The target is a transposase from Acetobacteraceae, or possibly one domain of it: MGHNYAKPLTSGQKMERLLGRIPPSWHVVMERLAGDAMWRALAHAPGQNGAWSDPHPDPADALEDSWRRNRTVAV

Its site is an arginine-rich surface of helices and loops. The starting binder is an antibody Fv: VH: QVQLVQSGAEVKKPGASVKVSCKAFGYTFTSYYLHWVRQAPGQGLEWVGWIKPDSGRTNYAQKFQGRVTMTRDTSISTAYMELSRLRSDDTAVYYCARELEADPGIYALGYWGQGTMVTVSS VL: DIQMTQSPSSVSASVGDRVTIACRASQSVKKELNWYQQRPGKAPQLLIYAASDLHSGVPSRFSGSGSGTDFTLTINSLQPEDFATYYCQQDYLIPETFGGGTKLEIK

Co-folded model of the target and the binder:
Amino acid sequence: MGHNYAKPLTSGQKMERLLGRIPPSWHVVMERLAGDAMWRALAHAPGQNGAWSDPHPDPADALEDSWRRNRTVAV
Amino acid sequence: QVQLVQSGAEVKKPGASVKVSCKAFGYTFTSYYLHWVRQAPGQGLEWVGWIKPDSGRTNYAQKFQGRVTMTRDTSISTAYMELSRLRSDDTAVYYCARELEADPGIYALGYWGQGTMVTVSS
Amino acid sequence: DIQMTQSPSSVSASVGDRVTIACRASQSVKKELNWYQQRPGKAPQLLIYAASDLHSGVPSRFSGSGSGTDFTLTINSLQPEDFATYYCQQDYLIPETFGGGTKLEIK
Repeated sequence: MGHNYAKPLTSGQKMERLLGRIPPSWHVVMERLAGDAMWRALAHAPGQNGAWSDPHPDPADALEDSWRRNRTVAV
Repeated sequence: QVQLVQSGAEVKKPGASVKVSCKAFGYTFTSYYLHWVRQAPGQGLEWVGWIKPDSGRTNYAQKFQGRVTMTRDTSISTAYMELSRLRSDDTAVYYCARELEADPGIYALGYWGQGTMVTVSS
Repeated sequence: DIQMTQSPSSVSASVGDRVTIACRASQSVKKELNWYQQRPGKAPQLLIYAASDLHSGVPSRFSGSGSGTDFTLTINSLQPEDFATYYCQQDYLIPETFGGGTKLEIK
């Protein structure tokens, strides 16, 4: 792969990268929002509430949003 | 070429606030997370937080929560970091830095501004 | 917070030497470990990300290895421009944290 401007990653490729980062013990929930083809995601450590993502057309981008908000050392 | 150009040096008194700007050139400003990192004189690097410019969403290191606010103006491709209730140990060079890739999974800081010295003294 | 401990804190070396810098995390960061170079008076520059991947334009004399808690930066055949301070950084969990730095000085 040459540059970041190479062929865009598919949603599946984005998900694969995120699964490599997210601890396997974390809970992941994906929700499709009716009426606008949008997704929300929640990725959180066991025993933590965690923050949901903002809505996003690509479910992988929703998952990354939630992961980035919640990827803290245990509170 | 990707370039981040920061505002000039600031001298502040304890208790004041400072707002540092970071103007982005050469890429789609809204596509990349932008981080703020500081370095006290003669010391190492300390992460302050990030902002995602499309949404304005932020995340701050807990030690700065309540004193730092990161914002942006997408019409001029500019990010801001404001630190309030300054004290002498906030004296540092403040850097903005962009993540290497827009796609998920790589969060390393590939491009850095030149730094803004903030001096807090009586 | 994940503590990042670098060793040594400083090293004196000559042009042509091989130098190894260690970084240890207080808990696993998988391979989410980056290395930066900072020359005096300049902003840091990314050298290595994901433990072992060279950033574009970085000379092949730089290499990184490790996963989990123990990581190394190796510089083969030091050049005059390599005399700088080196920082490791984990970007696995927030707050992202840096090692204390290793200052590489000319002998």

Binder residues carry H: (heavy) or L: (light), and target residues have no prefix. Numbering is sequential along each chain. All structures and outcomes here are computed predictions, not laboratory measurements. Each design is compared with the best so far, called the working design.

Problem: H:Glu101 forms a salt bridge with Arg17, and H:Pro104 rests against Lys14, Leu18 and Glu64. L:Lys30 hydrogen-bonds to the Gly20 and Arg21 backbone, and L:Ile94 pairs backbones with Arg71 and Val73. Does H:Glu101→Thr/H:Pro104→Leu/L:Lys30→Phe/L:Ile94→Ser gain or lose affinity?

Solution: It loses predicted affinity. The binder shifts, H:Leu104 moves to Leu9, and L:Ser94 loses the Val73 bond. H:Thr101 and L:Phe30 find no steady partners, so lost polar contacts probably contribute.

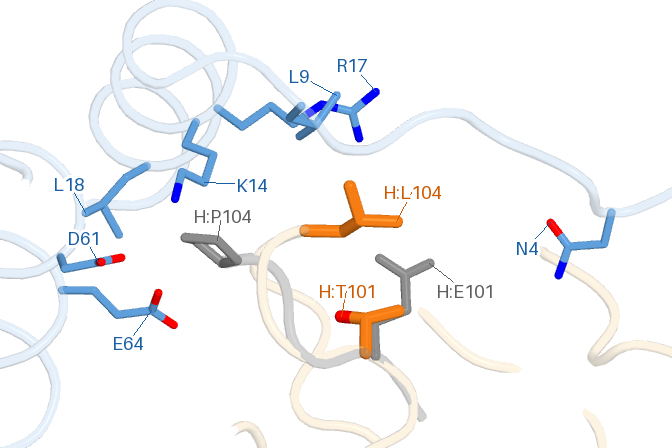
H:Pro104→Leu/H:Glu101→Thr near Leu9, Lys14 and Arg17, with old side chains gray, new ones orange and target residues blue. Throughout, dashed lines are the polar contacts of just the one model drawn; the description keeps to bonds found in a majority of the models.

Problem: H:Pro104 sits against Lys14, Leu18 and Glu64, and L:Leu93 against Arg71, Thr72 and Val73. Does binding survive H:Pro104→Leu/L:Leu93→Phe intact?

Solution: No, predicted binding weakens. H:Leu104 trades its packing partners for Leu9, L:Phe93 leaves Arg71, and H:Glu101 loses its salt bridge. Proline's rigid ring may help position the heavy chain's third binding loop, CDR-H3.

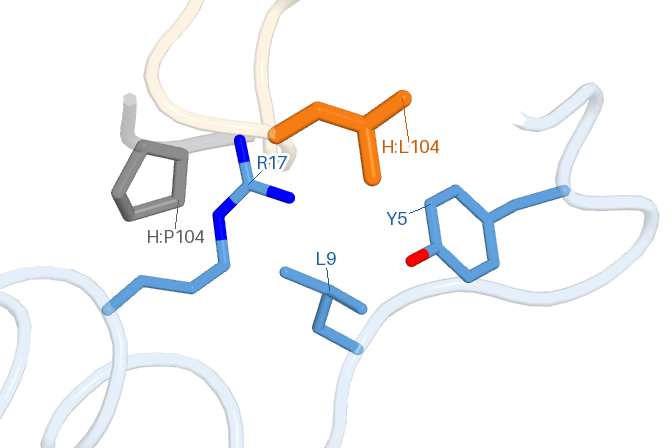
H:Pro104→Leu near Leu9 and Arg17, with the old binder overlaid on the new pose.

Problem: H:Tyr107 nestles among Arg21, Arg68 and Arg71 and hydrogen-bonds to Glu64 and Trp67. L:Lys30 bonds to the target backbone. How does H:Tyr107→Phe/L:Lys30→Ser fare?

Solution: It is predicted to fare far worse, and the binder cannot be placed reliably. Removing tyrosine's hydroxyl, shortening the lysine, or both could be responsible.

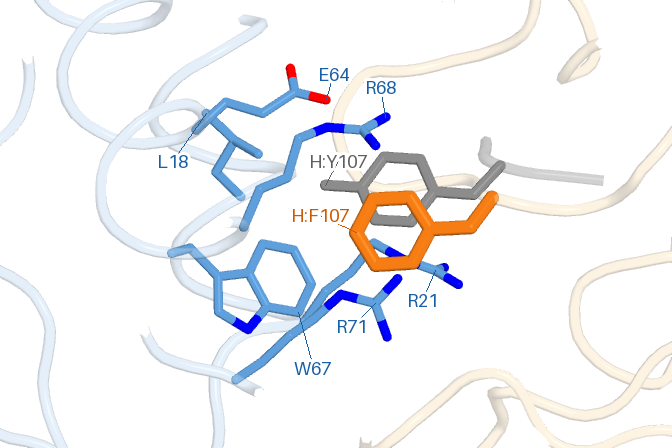
H:Tyr107→Phe among Arg21, Glu64, Trp67 and Arg68.

Problem: H:Arg57 pairs with Asp54 but lies against like-charged Arg69. H:Asn59 grazes Arg68 and Arg69, H:Arg98 has no steady contact, and L:Tyr92 bonds through its backbone to Arg71. True or false: H:Arg57→Leu/H:Asn59→Leu/H:Arg98→Lys/L:Tyr92→Ala would favor binding.

Solution: False; predicted binding is about the same, and the working design stays. L:Ala92 keeps the backbone bond, and H:Leu57 still touches Arg69. Relief from repulsion may offset the lost salt bridge.

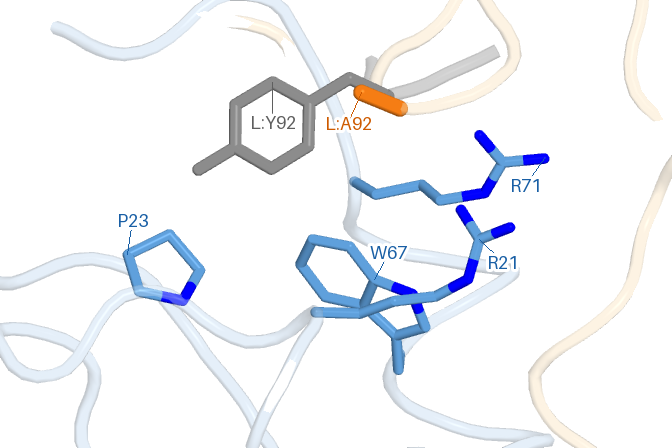
L:Tyr92→Ala near Arg21, Trp67 and Arg71.

Problem: H:Tyr33 leans on Arg68, L:Glu32 and L:Asp91 form salt bridges with Arg21, and L:Tyr92 bonds to Arg71. What does H:Tyr33→Lys/L:Glu32→Trp/L:Asp91→Gln/L:Tyr92→Phe do to complex formation?

Solution: Complex formation is predicted to be strongly disfavored, and no convincing arrangement emerges. Stripping acids from Arg21 while adding positive charge near Arg68 is a plausible cause.

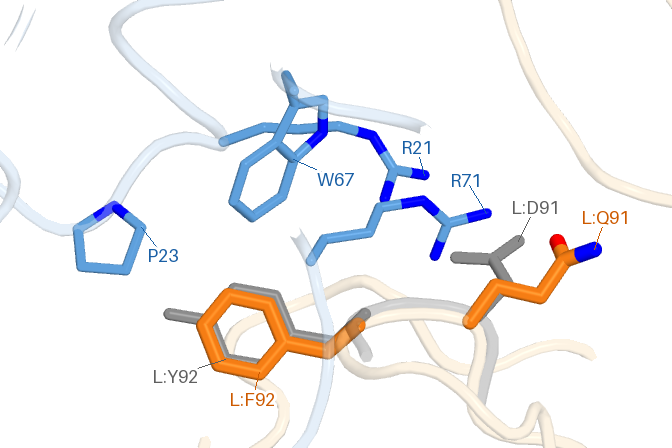
L:Tyr92→Phe/L:Asp91→Gln overlaid on the earlier pose, near Arg21 and Arg71.

Problem: H:Glu99 forms a salt bridge with Arg68, which H:Tyr107 also touches. Is H:Glu99→Leu/H:Tyr107→Phe an improvement?

Solution: No, it is a large predicted step backward, leaving the binder's position uncertain. Both mutations remove polar groups that this charged surface probably needs.

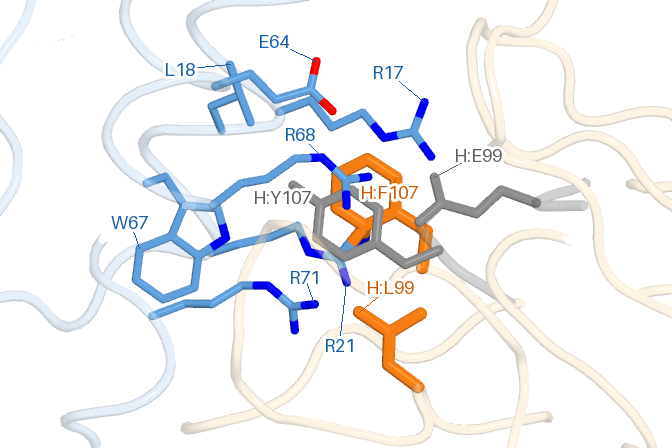
H:Tyr107→Phe/H:Glu99→Leu near Glu64, Trp67 and Arg68.

Problem: H:Gly26 has no steady target contact, and H:Asp103 touches Leu9. Does H:Gly26→Arg/H:Asp103→Leu gain or lose affinity?

Solution: It loses computed affinity. H:Arg26 finds no partner, and H:Leu103 still touches Leu9. H:Glu101 and H:Pro104 lose their bonds to Arg17, suggesting a disturbed loop.

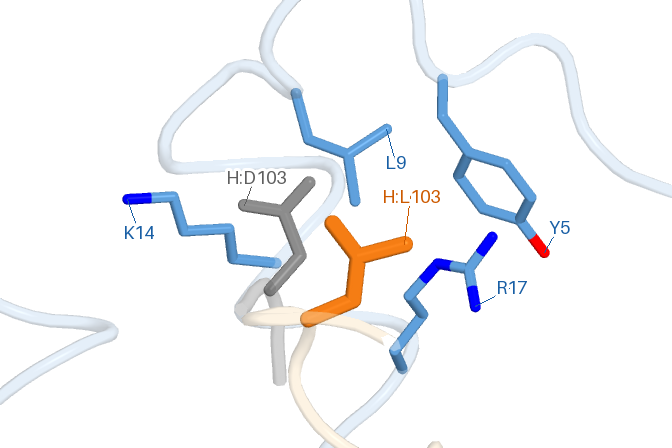
H:Asp103→Leu near Leu9, Lys14 and Arg17.

Problem: H:Asp103 meets Leu9, while H:Pro104 meets Lys14, Leu18 and Glu64. Does binding survive H:Asp103→Tyr/H:Pro104→Tyr intact?

Solution: No, modelled binding weakens. The tyrosines reach Pro8 and Leu9 respectively, and the Arg17 salt bridge disappears. The bulky rings may not fit where the loop originally sits.

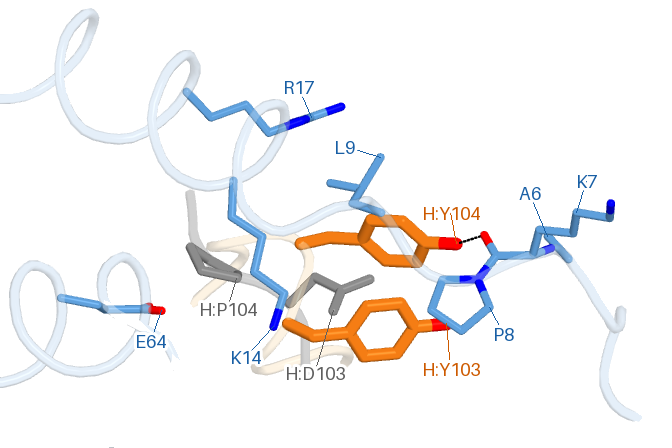
H:Pro104→Tyr/H:Asp103→Tyr near Pro8, Leu9 and Lys14.

Problem: H:Glu101 pairs with Arg17, and H:Asp103 contacts Leu9. How does H:Glu101→Tyr/H:Asp103→Leu fare?

Solution: It is predicted to fare worse. H:Tyr101 settles against Tyr5, while H:Leu103 only brushes the target. The new packing apparently does not repay the lost contacts.

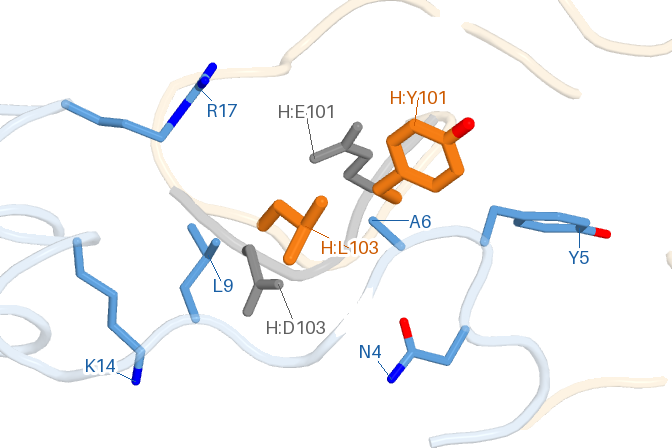
H:Asp103→Leu/H:Glu101→Tyr near Tyr5, Leu9 and Arg17.

Problem: H:Asn59 skims Arg68 and Arg69, and the L:Tyr92 backbone bonds to Arg71. True or false: H:Asn59→Trp/L:Tyr92→Asp would favor binding.

Solution: True, by prediction, and this becomes the working design. H:Trp59 lies against Thr72 and L:Asp92 keeps the backbone bond, although H:Tyr107 loses its Glu64 hydrogen bond. The larger ring, the added negative charge near arginines, or both may help.

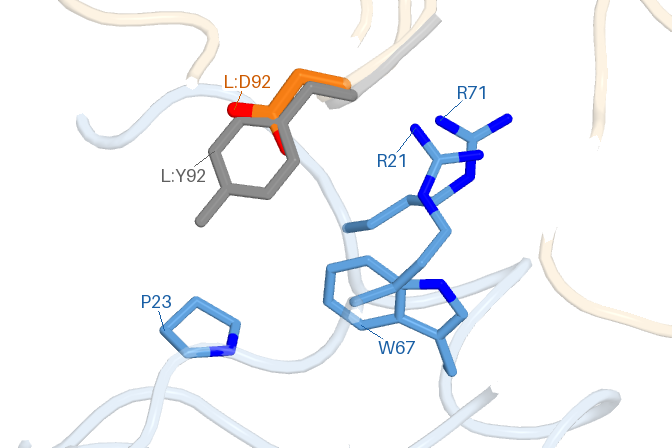
L:Tyr92→Asp near Arg21, Trp67 and Arg71.

Problem: H:Trp50 touches Arg68, H:Arg57 contacts Asp54 and Arg69, L:Asp91 pairs with Arg21, and L:Asp92 bonds to Arg71. Is H:Trp50→Tyr/H:Arg57→Tyr/L:Asp91→Gln/L:Asp92→Tyr an improvement?

Solution: Yes, a predicted improvement, and it is carried forward. The binder shifts: H:Tyr50 bonds to the Arg68 backbone, H:Tyr57 meets Arg69 without repulsion, and the restored L:Tyr92 reaches Trp67 and the Arg21 backbone. H:Lys52 gains salt bridges with Asp54 and Asp65. Together these gains seem to outweigh the salt bridges lost from L:Asp91, H:Arg57 and H:Glu101.

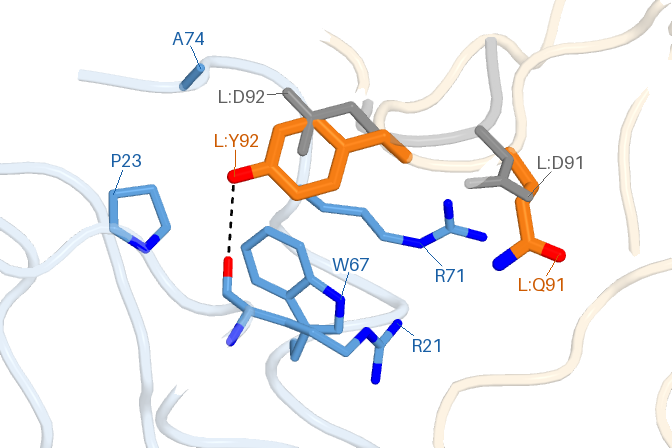
L:Asp92→Tyr/L:Asp91→Gln near Arg21, Trp67 and Arg71.

Problem: H:Asp54 lies near the target's own Asp54, H:Asp103 touches Leu9, and L:Leu93 spans Arg71 to Val73. Does H:Asp54→Ser/H:Asp103→Ser/L:Leu93→Phe gain or lose affinity?

Solution: It gains predicted affinity and becomes the working design. Neither serine holds a steady contact, L:Phe93 rests on Val73, and H:Lys52 adds a hydrogen bond to His56. Removing repulsion between the aspartates is a plausible reason, though no design isolates it.

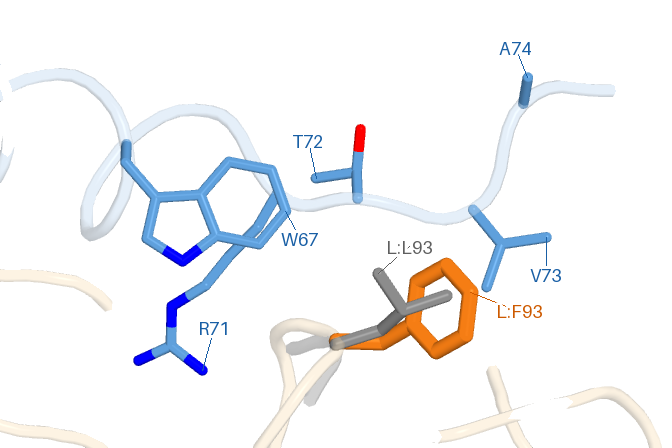
L:Leu93→Phe near Arg71, Thr72 and Val73.

Problem: H:Tyr33 touches Arg68, H:Trp59 now contacts Arg69, L:Glu32 pairs with Arg21, and the L:Gln91 backbone bonds to Arg71. What does H:Tyr33→Asn/H:Trp59→Val/L:Glu32→Asp/L:Gln91→Leu do to complex formation?

Solution: Complex formation is predicted to be strongly disfavored, with no dependable placement. Losing aromatic cover for the arginines and shortening Arg21's acidic partner may both hurt.

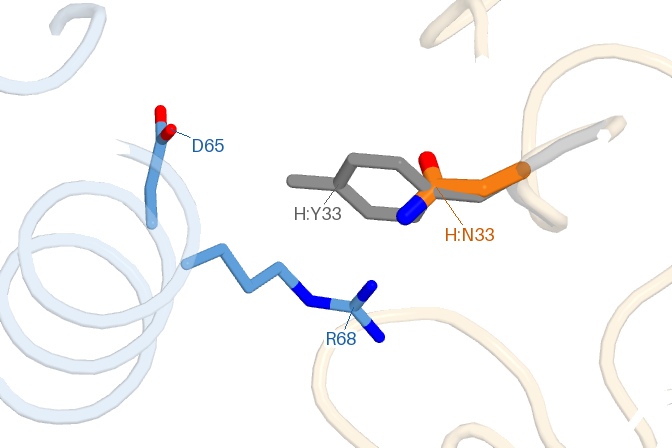
H:Tyr33→Asn overlaid on the earlier pose, near Asp65 and Arg68.

Problem: H:Tyr57 lies against Arg69, H:Glu99 pairs with Arg68, and H:Tyr107 now hydrogen-bonds to Arg21 and Glu64. Does binding survive H:Tyr57→Val/H:Glu99→Ile/H:Tyr107→Phe intact?

Solution: No, predicted binding weakens sharply, and the modelled complex is unreliable. The nonpolar replacements probably leave target charges without partners.

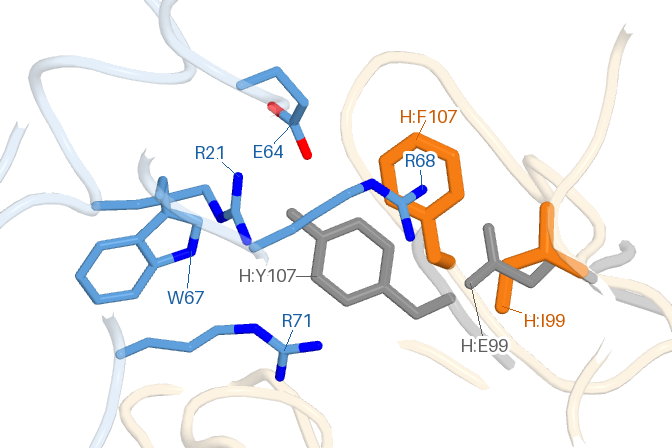
H:Tyr107→Phe/H:Glu99→Ile overlaid on the earlier pose, near Arg21, Glu64 and Arg68.

Problem: H:Tyr57 and H:Trp59 contact Arg69, H:Pro104 touches Leu9 and Lys14, and L:Tyr92 meets Arg21 and Trp67. How does H:Tyr57→Asn/H:Trp59→Asn/H:Pro104→Leu/L:Tyr92→Ile fare?

Solution: It is predicted to fare far worse. The binder shifts, with H:Leu104 on Ala6 and Leu9 and L:Ile92 still touching Arg21 and Trp67. The asparagines scarcely reach Arg69, and H:Lys52 loses Asp54 and His56, suggesting that CDR-H2 has loosened its grip.

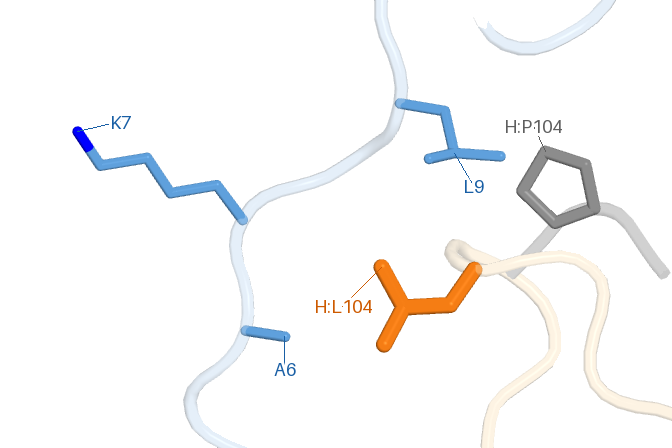
H:Pro104→Leu near Ala6 and Leu9, with the old binder overlaid on the new pose.

The best design overall carries H:Trp50→Tyr/H:Asp54→Ser/H:Arg57→Tyr/H:Asn59→Trp/H:Asp103→Ser/L:Asp91→Gln/L:Leu93→Phe. It has a confidently modelled interface and is predicted to bind far better than the start.

Its sequence is: VH: QVQLVQSGAEVKKPGASVKVSCKAFGYTFTSYYLHWVRQAPGQGLEWVGYIKPSSGYTWYAQKFQGRVTMTRDTSISTAYMELSRLRSDDTAVYYCARELEASPGIYALGYWGQGTMVTVSS VL: DIQMTQSPSSVSASVGDRVTIACRASQSVKKELNWYQQRPGKAPQLLIYAASDLHSGVPSRFSGSGSGTDFTLTINSLQPEDFATYYCQQQYFIPETFGGGTKLEIK

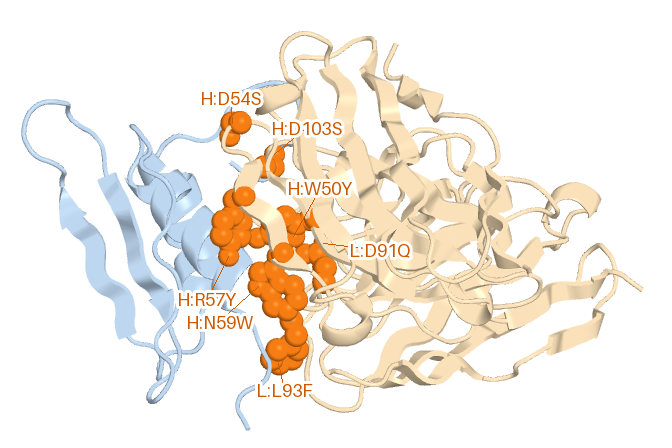
The final complex, with the target pale blue, the binder pale orange and mutated side chains as orange spheres.

The predictions favor meeting this target's arginines with acids and aromatic rings. H:Glu99, L:Glu32 and L:Glu96 pair with Arg68, Arg21 and Arg71 respectively. H:Tyr33 covers Arg68, H:Tyr57 and H:Trp59 cover Arg69, and H:Tyr107 combines central packing with hydrogen bonds. The acidic patch at Asp54 and Asp65 suits H:Lys52, with neutral H:Ser54 nearby, while Thr72 and Val73 suit hydrophobic L:Ile94 and L:Phe93.

The predictions argue against stripping those acids or rings, replacing H:Pro104, or putting bulky hydrophobic residues at heavy positions 101 and 103. Every design with H:Tyr107→Phe fares far worse. Because mutations always come in groups here, these preferences are inferences from combinations.